The starting design is a nanobody against DndE, a bacterial DNA sulfur modification protein, and the model finds no convincing way to seat it on the target. Structures and binding changes alike are computed rather than measured, reflecting how a structure prediction model judges each variant's interface.

Target: MQLNKIKLTTDSSERLKQLKAKTGLTPNILCRIGFCLSLKDNIVPDPEKYPEEDREFNRYTLLGEWDSLYVALLRQRLAADGVTDHPEEAYFRAHLNRGVYTLSRLVRSVADLANLTIY

Starting nanobody: QVQLVESGGGLVQPGGSLRLSCVASGFTFSLYIDNWFRQAPGKEREFVAGVFFDGSKTYYADSVKGRFTVSRDDAKNTVYLQMNSLKPEDTGVYYCKRIELALLRSLWGQGTQVTVSS

Predicted starting complex, target first:
């Protein structure tokens, strides 16, 4: 994956601000959680719904020491979906943006993090 | 094999203290949240306290703030719940729950009984 910088939608940037206020977690941690939530969603996200608009993240700040794991998880999902119509970088952003949306809907307070039950 | 084992429960008088332990084994990823839940008879499990894998963030239910403290000992792979100023309302089975954030999966321990009564 050749992406070094990631721009999210304006909507995702606002949701991350709200999530940080509610949980005290940094945006990079919140994005990691959201990405995993999106990978569990059986619906394939549409990259065209998630334009590059606002908040920019450095990839290595975003993924940290788990960069190789997140790339592997993305590629496994793309293979399972059988999609070839967009670059993997576009699907990476799609999953991030959709994941932030999903997380913002599930988490109203830090206590809800303890109930992020899986699948 | 991944496993969480709670201990330290017991019978205590109101105003007393207990320290619960949760020993984790078999986990290979370091990005996780450890949580304590409790369940009174006939009620749903409720959140009590949580701590991030690196200790950077702790959080508490309103009903236990100021009385309970969650902490970690990484050398022992153990999460603690220090419970002070215990009330009869704190009675229940206390469960440890780990959420592995990279996989978004969770595991429960078996629980330890805490009884606060005169």
């Amino acid at each position: 994956m050749q992406l070094n910088k990631i721009k999210l939608t304006t909507d995702s940037s606002e949701r991350l601000k709200q999530l940080k206020a509610k949980t005290g977690l940094t945006p990079n941690i919140l994005c990691r959680i959201g990405f995993c939530l999106s990978l569990k969603d059986n619906i394939v996200p549409d990259p065209e719904k998630y334009p590059e608009e606002d908040r920019e993240f450095n990839r290595y700040t975003l993924l940290g020491e788990w960069d190789s794991l997140y790339v592997a998880l993305l590629r496994q999902r793309l293979a399972a979906d059988g999609v070839t119509d967009h670059p993997e970088e576009a699907y990476f952003r799609a999953h991030l943006n959709r994941g932030v949306y999903t997380l913002s809907r599930l988490v109203r307070s830090v206590a809800d993090l303890a109930n992020l039950t899986i699948y | 094999q991944v496993q969480l084992v709670e201990s330290g429960g017991g019978l205590v008088q109101p105003g007393g203290s207990l320290r619960l332990s949760c020993v984790a084994s078999g986990f290979t990823f370091s990005l996780y949240i450890d949580n304590w839940f409790r369940q009174a008879p006939g009620k749903e499990r409720e959140f009590v306290a949580g701590v991030f894998f690196d200790g950077s963030k702790t959080y508490y239910a309103d009903s236990v703030k100021g009385r309970f403290t969650v902490s970690r000992d990484d050398a022992k792979n153990t999460v603690y719940l220090q419970m002070n100023s215990l009330k009869p309302e704190d009675t229940g089975v206390y469960y440890c729950k780990r959420i592995e954030l990279a996989l978004l999966r969770s595991l429960w321990g078996q629980g330890t009984q805490v009884t606060v009564s005169s």

Numbering runs sequentially along each chain rather than following an antibody scheme, and all edits are to the binder.

## Mutant 1: Leu31Ile

Leu31Ile gives no predicted change in binding. Moving the branch point of this CDR1 side chain leaves the nanobody without a reliable placement, so we keep leucine.

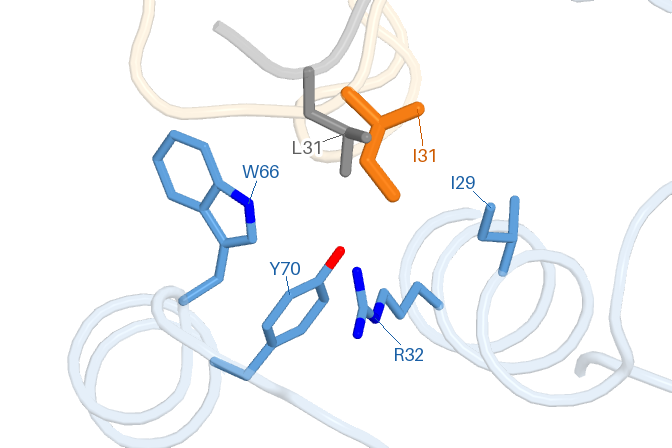
Leu31Ile near target Trp66 and Tyr70, with the old side chain in gray, the new one in orange and target residues in blue. These views use one predicted model apiece and draw its polar contacts as dashes; the text goes by what most predictions agree on, which may be fewer bonds.

## Mutant 2: Ile99Lys and Arg105Ile

Between the starting design and the Ile99Lys, Arg105Ile mutant, neither is predicted to bind better. The pair relocates a positive charge within CDR3, but the docking stays too uncertain to read contacts. Neither edit is kept.

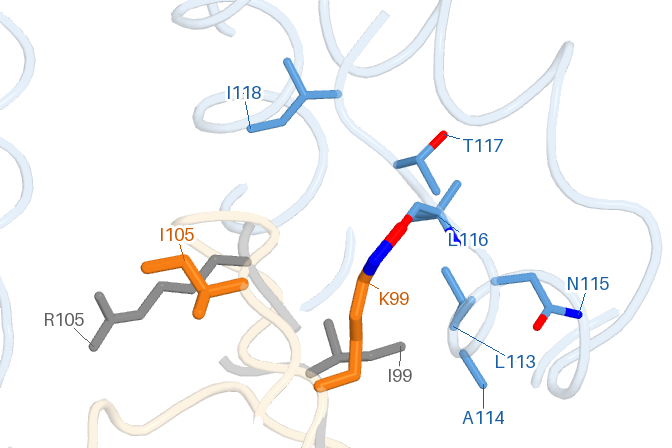
Ile99Lys and Arg105Ile beside target residues Leu113 through Ile118.

## Mutant 3: Ser106Thr

Ser106Thr is probably indistinguishable from the start in predicted binding. With an extra methyl group in CDR3, the complex is still undefined, and serine stays.

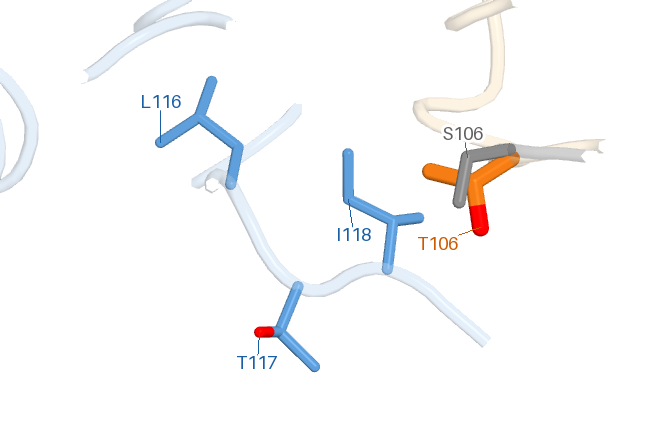
Ser106Thr with target Leu116, Thr117 and Ile118.

## Mutant 4: Phe52Leu

Set Phe52Leu against the starting design, and the predicted advantage goes to the mutant. The nanobody now takes a definite position, with Leu52 of CDR2 resting against Leu25 in a target loop. I suspect the smaller, more flexible leucine fits this nonpolar spot more easily than a ring does. This becomes the best design so far.

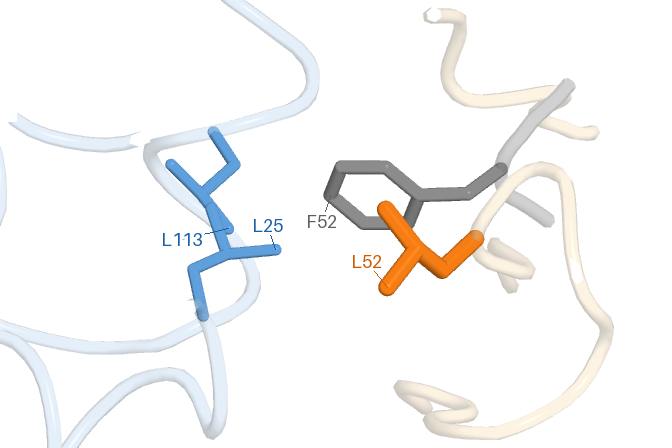
Phe52Leu with target Leu25 and Leu113.

## Mutant 5: Phe29Leu

Predicted binding remains comparable after Phe29Leu. The CDR1 phenylalanine lies against target Trp66, whereas leucine finds no consistent partner. That aromatic contact seems dispensable at this stage, but removing it gains nothing, so Phe29 stays.

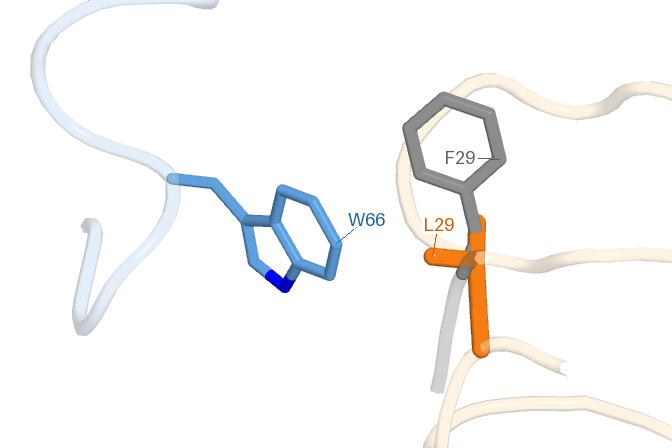
Phe29Leu with target Trp66.

## Mutant 6: Leu101Glu

Leu101Glu makes a worse binder in the model. Leu101 in CDR3 sits on Ile33 of a target helix, and with glutamate the docking becomes uncertain again. Burying a carboxylate against hydrocarbon is costly, which probably accounts for the loss. We keep leucine.

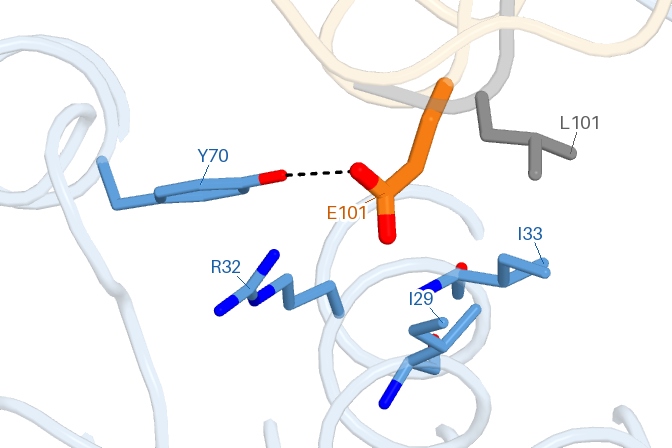
Leu101Glu near target Arg32, Ile33 and Tyr70.

## Mutant 7: Ile99Glu

Of the best design so far and its Ile99Glu mutant, the former is predicted to bind better. Ile99 in CDR3 covers target Ala114, while the mutant has no dependable placement. Alanine's methyl offers a charge nothing to pair with, so this looks like another nonpolar site. Lysine's earlier tie says little, since there was then no defined interface to lose. Isoleucine stays.

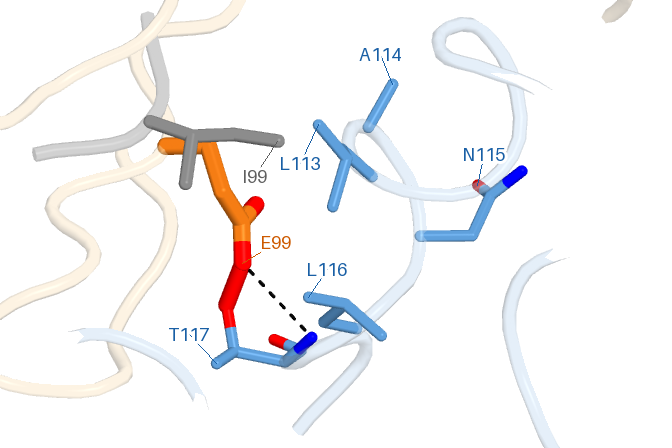
Ile99Glu with target Ala114, Asn115 and Leu116.

## Mutant 8: Lys57Asn

Lys57Asn is expected to bind far more tightly than the best design so far. In CDR2, lysine touches target Gly24, whereas asparagine lies against target Leu25. Binder Phe53 also gains contacts with target Arg32 and Ile33. My reading is that the shorter, neutral side chain lets the loop settle against that helix, so part of the benefit may arise away from the edit. Asn57 is carried forward.

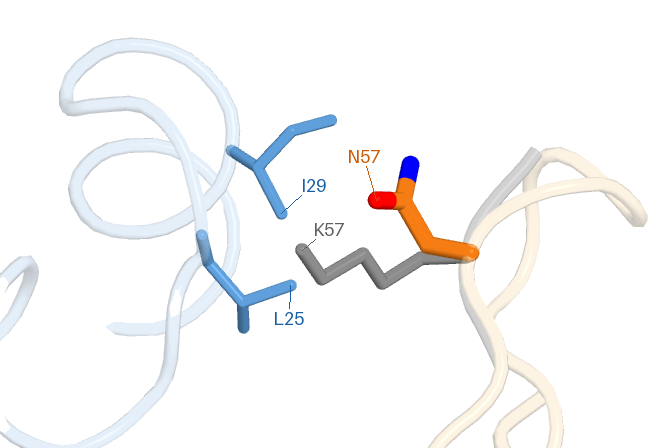
Lys57Asn with target Leu25 and Ile29, the old binder superposed on the new pose.

## Mutant 9: Ala102Pro

Comparing Ala102Pro with the best design so far, the predicted advantage lies with the existing design. Both residues meet target Leu73 from CDR3, so the contacts do not explain the loss. The edit is set aside.

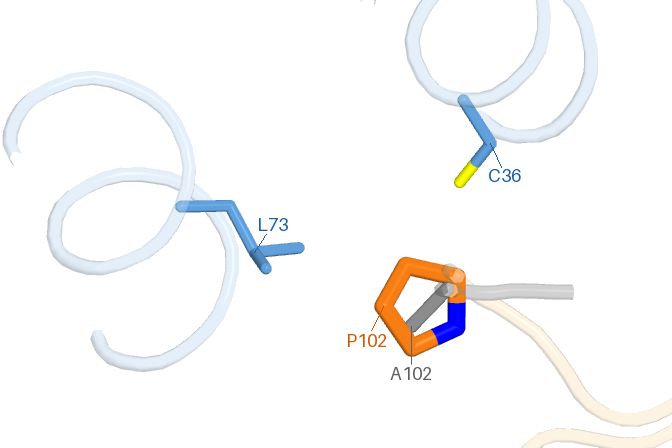
Ala102Pro with target Cys36 and Leu73.

## Mutant 10: Ser30Asn and Asp54Thr

Modelled binding improves after Ser30Asn and Asp54Thr. In CDR1, Ser30 has no stable partner, but Asn30 hydrogen-bonds to target Trp66, with backbone bonding involved too. In CDR2, Asp54 only grazes target Ile29 and Trp66, while Thr54 sits against that isoleucine, which binder Phe53 now leaves.

Asparagine reaches farther than serine, and threonine's methyl should suit a nonpolar neighbour better than a carboxylate does. Either could help, and I cannot separate their contributions. Both are kept.

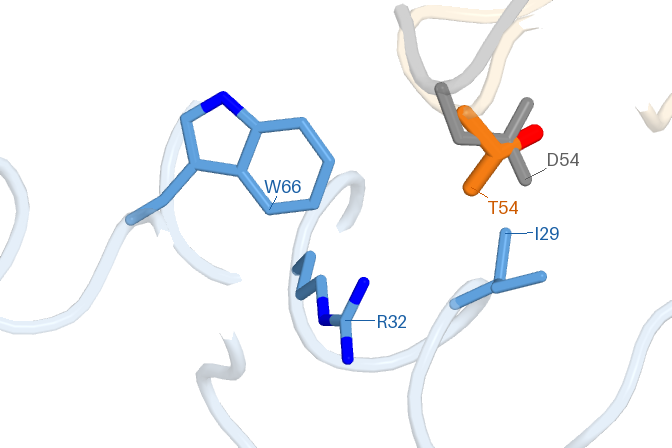
Asp54Thr with target Ile29, Arg32 and Trp66.

## Mutant 11: Leu31Phe

Leu31Phe yields a far worse predicted binder. Leucine nestles among target Trp66, Leu69 and Tyr70, but the ring lies against target Ile29, Arg32 and Trp66. Although binder Phe29 gains contact with that tryptophan, binder Asn30 loses a hydrogen bond to it, and binder Phe53 comes off target Arg32 and Trp66. The added bulk appears to rearrange the neighbouring interface, and we keep leucine.

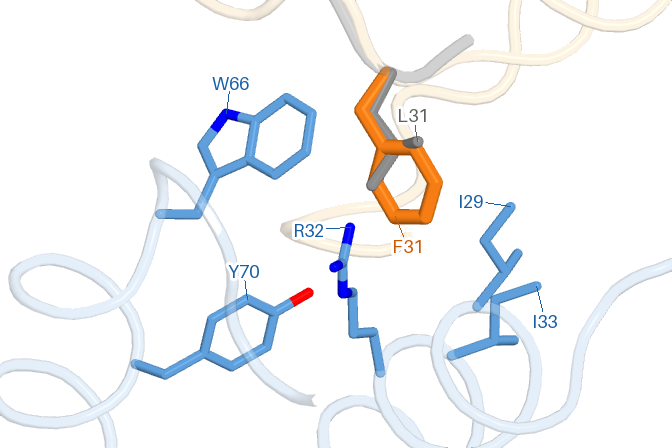
Leu31Phe with target Ile29, Arg32, Trp66 and Tyr70, the old binder superposed on the new pose.

## Mutant 12: Leu31Phe and Ala102Pro

Between the Leu31Phe, Ala102Pro mutant and the best design so far, the latter is the better predicted binder. This time Phe31 retains leucine's partners, and Pro102 touches target Cys36 as well as Leu73. However, binder Asn30 loses a hydrogen bond to target Trp66, and binder Leu101 leaves target Ile33. Those losses plausibly outweigh the added contact, and the pair is dropped.

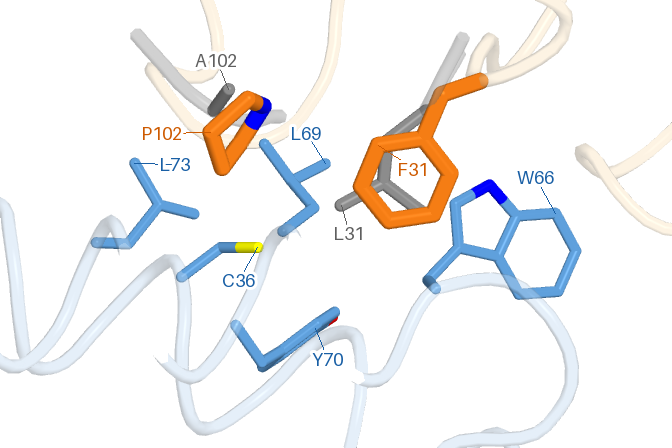
Leu31Phe and Ala102Pro with target Cys36, Trp66, Leu69, Tyr70 and Leu73.

## Mutant 13: Phe53Trp

Phe53Trp is expected to bind more loosely than the best design so far. Tryptophan keeps this CDR2 position's contacts with target Arg32, Ile33 and Trp66 and adds target Ile29, but a hydrogen bond between binder Asn30 and target Trp66 disappears. The larger ring may crowd the place where CDR1 and CDR2 meet the target together. Phe53 stays.

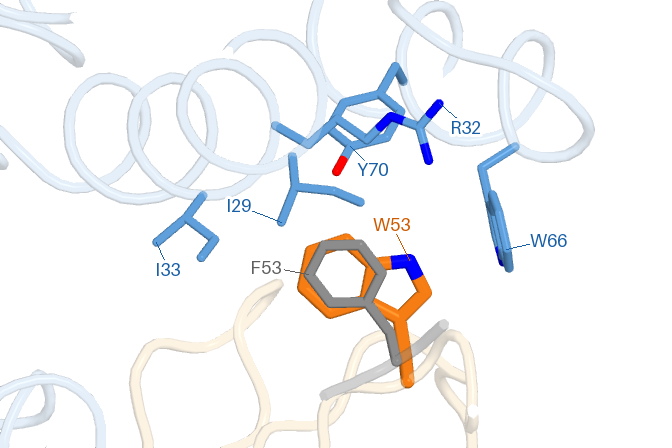
Phe53Trp with target Ile29, Arg32, Ile33 and Trp66.

## Mutant 14: Leu104Thr

Leu104Thr against the best design so far leaves the mutant at a large predicted disadvantage. Leu104 in CDR3 spans target Leu37, Lys40 and Thr117, and threonine retains only the lysine. Over in CDR1, Phe29 comes off target Leu69 and Asn30 loses a hydrogen bond to target Trp66. A short polar residue probably cannot bridge this patch, allowing the nanobody to shift. We keep leucine.

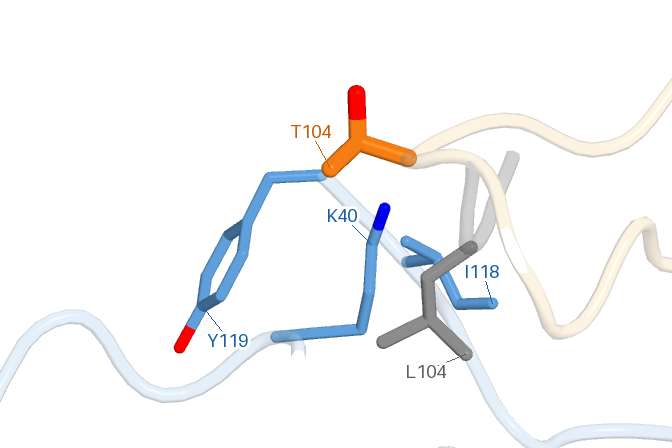
Leu104Thr with target Lys40, Ile118 and Tyr119, the old binder superposed on the new pose.

## Mutant 15: Leu31Val

Predicted binding deteriorates sharply after Leu31Val. Where leucine engages target Trp66, Leu69 and Tyr70, valine leaves the whole complex ill defined. It is shorter and branches next to the backbone, so it may fail to reach them. With phenylalanine also losing, the site seems selective for shape; isoleucine was tried only before there was a clear interface. Leu31 stays.

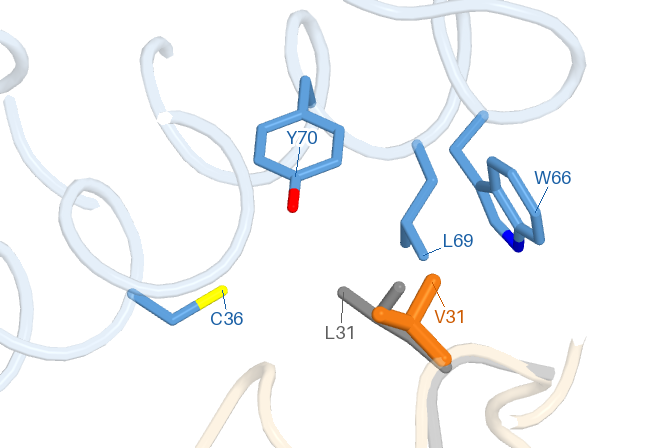
Leu31Val with target Trp66, Leu69 and Tyr70, the mutant superposed on the earlier design's pose.

## Mutant 16: Arg105Tyr

Arg105Tyr gives a much poorer binder in the model. The CDR3 arginine only brushes target Thr117, tyrosine holds no lasting contact, and binder Phe53 loses touch with target Arg32. These small changes do not explain so large a drop. Arginine is retained.

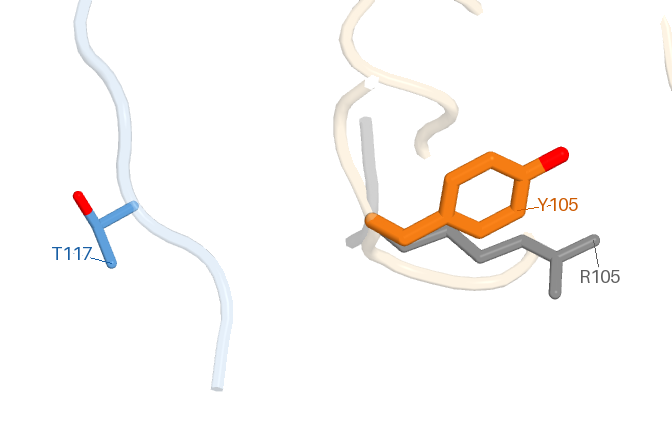
Arg105Tyr with target Thr117.

## Mutant 17: Leu52Trp and Phe53Trp

Of the best design so far and its Leu52Trp, Phe53Trp mutant, the former is predicted to bind far better. Leu52 rests on target Leu25 and Phe53 on target Arg32, Ile33 and Trp66, but with adjacent tryptophans no trustworthy docking remains. Phe53Trp alone costs less and still docks, so bulk at position 52 probably adds to the damage. Neither edit is kept.

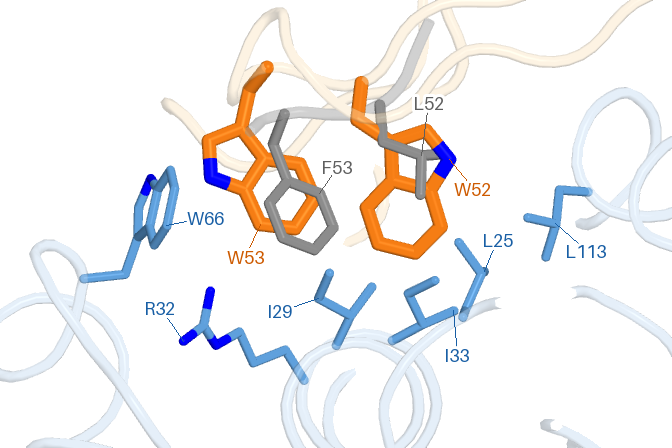
Leu52Trp and Phe53Trp with target Leu25, Arg32, Ile33 and Trp66, the mutant superposed on the earlier design's pose.

## Mutant 18: Ala102Pro

Ala102Pro is expected to bind more tightly than the best design so far. Proline meets target Leu73 just as alanine does, but binder Lys97 gains a hydrogen bond to target Asn115. Proline restricts the backbone and may hold CDR3 in a shape that permits this bond. The same edit loses before Asn30 and Thr54 are present, and again when paired with Phe31, so its value appears to depend on the surrounding sequence. Here it is kept.

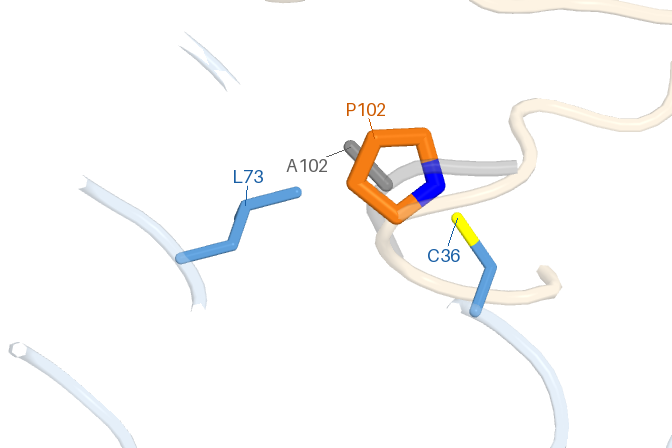
Ala102Pro beside target Cys36 and Leu73.

## What DndE wants from a binder

The best design overall carries Ser30Asn, Phe52Leu, Asp54Thr, Lys57Asn and Ala102Pro. Its interface is confidently modelled, and it is predicted to bind far better than the start.

Final nanobody: QVQLVESGGGLVQPGGSLRLSCVASGFTFNLYIDNWFRQAPGKEREFVAGVLFTGSNTYYADSVKGRFTVSRDDAKNTVYLQMNSLKPEDTGVYYCKRIELPLLRSLWGQGTQVTVSS

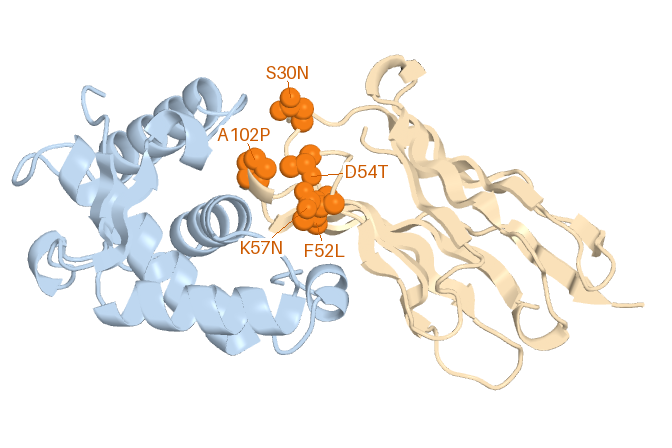
The final complex, with the target in pale blue, the binder in pale orange and side chains that differ from the start as orange spheres.

The predictions favor a largely nonpolar face with closely fitted side chains. In CDR1, that means leucine at 31 against target Trp66, Leu69 and Tyr70. In CDR2, it means leucine at 52 and neutral asparagine at 57 on target Leu25, with phenylalanine at 53 across target Arg32, Ile33 and Trp66. Binder Asn30 and Thr54 are favored as a pair, the first hydrogen-bonding to target Trp66 and the second covering target Ile29.

In CDR3, the preference is for aliphatic residues: Ile99 on target Ala114 and Leu116, Leu101 on target Ile33 and Cys36, and Leu104 on target Leu37, Lys40 and Ile118. Binder Pro102 helps in the final context, and Arg105 is worth preserving despite its scant contact. Binder Phe37, Phe47 and Tyr59 also meet the target's helix from Val110 to Ala114, though no edit tests them.

The predictions argue against acidic residues at binder positions 99 and 101, valine or phenylalanine at 31, threonine at 104, and larger side chains at 52 and 53. They also favor judging an edit across the whole interface, since a contact gained at the edited residue can come with losses elsewhere.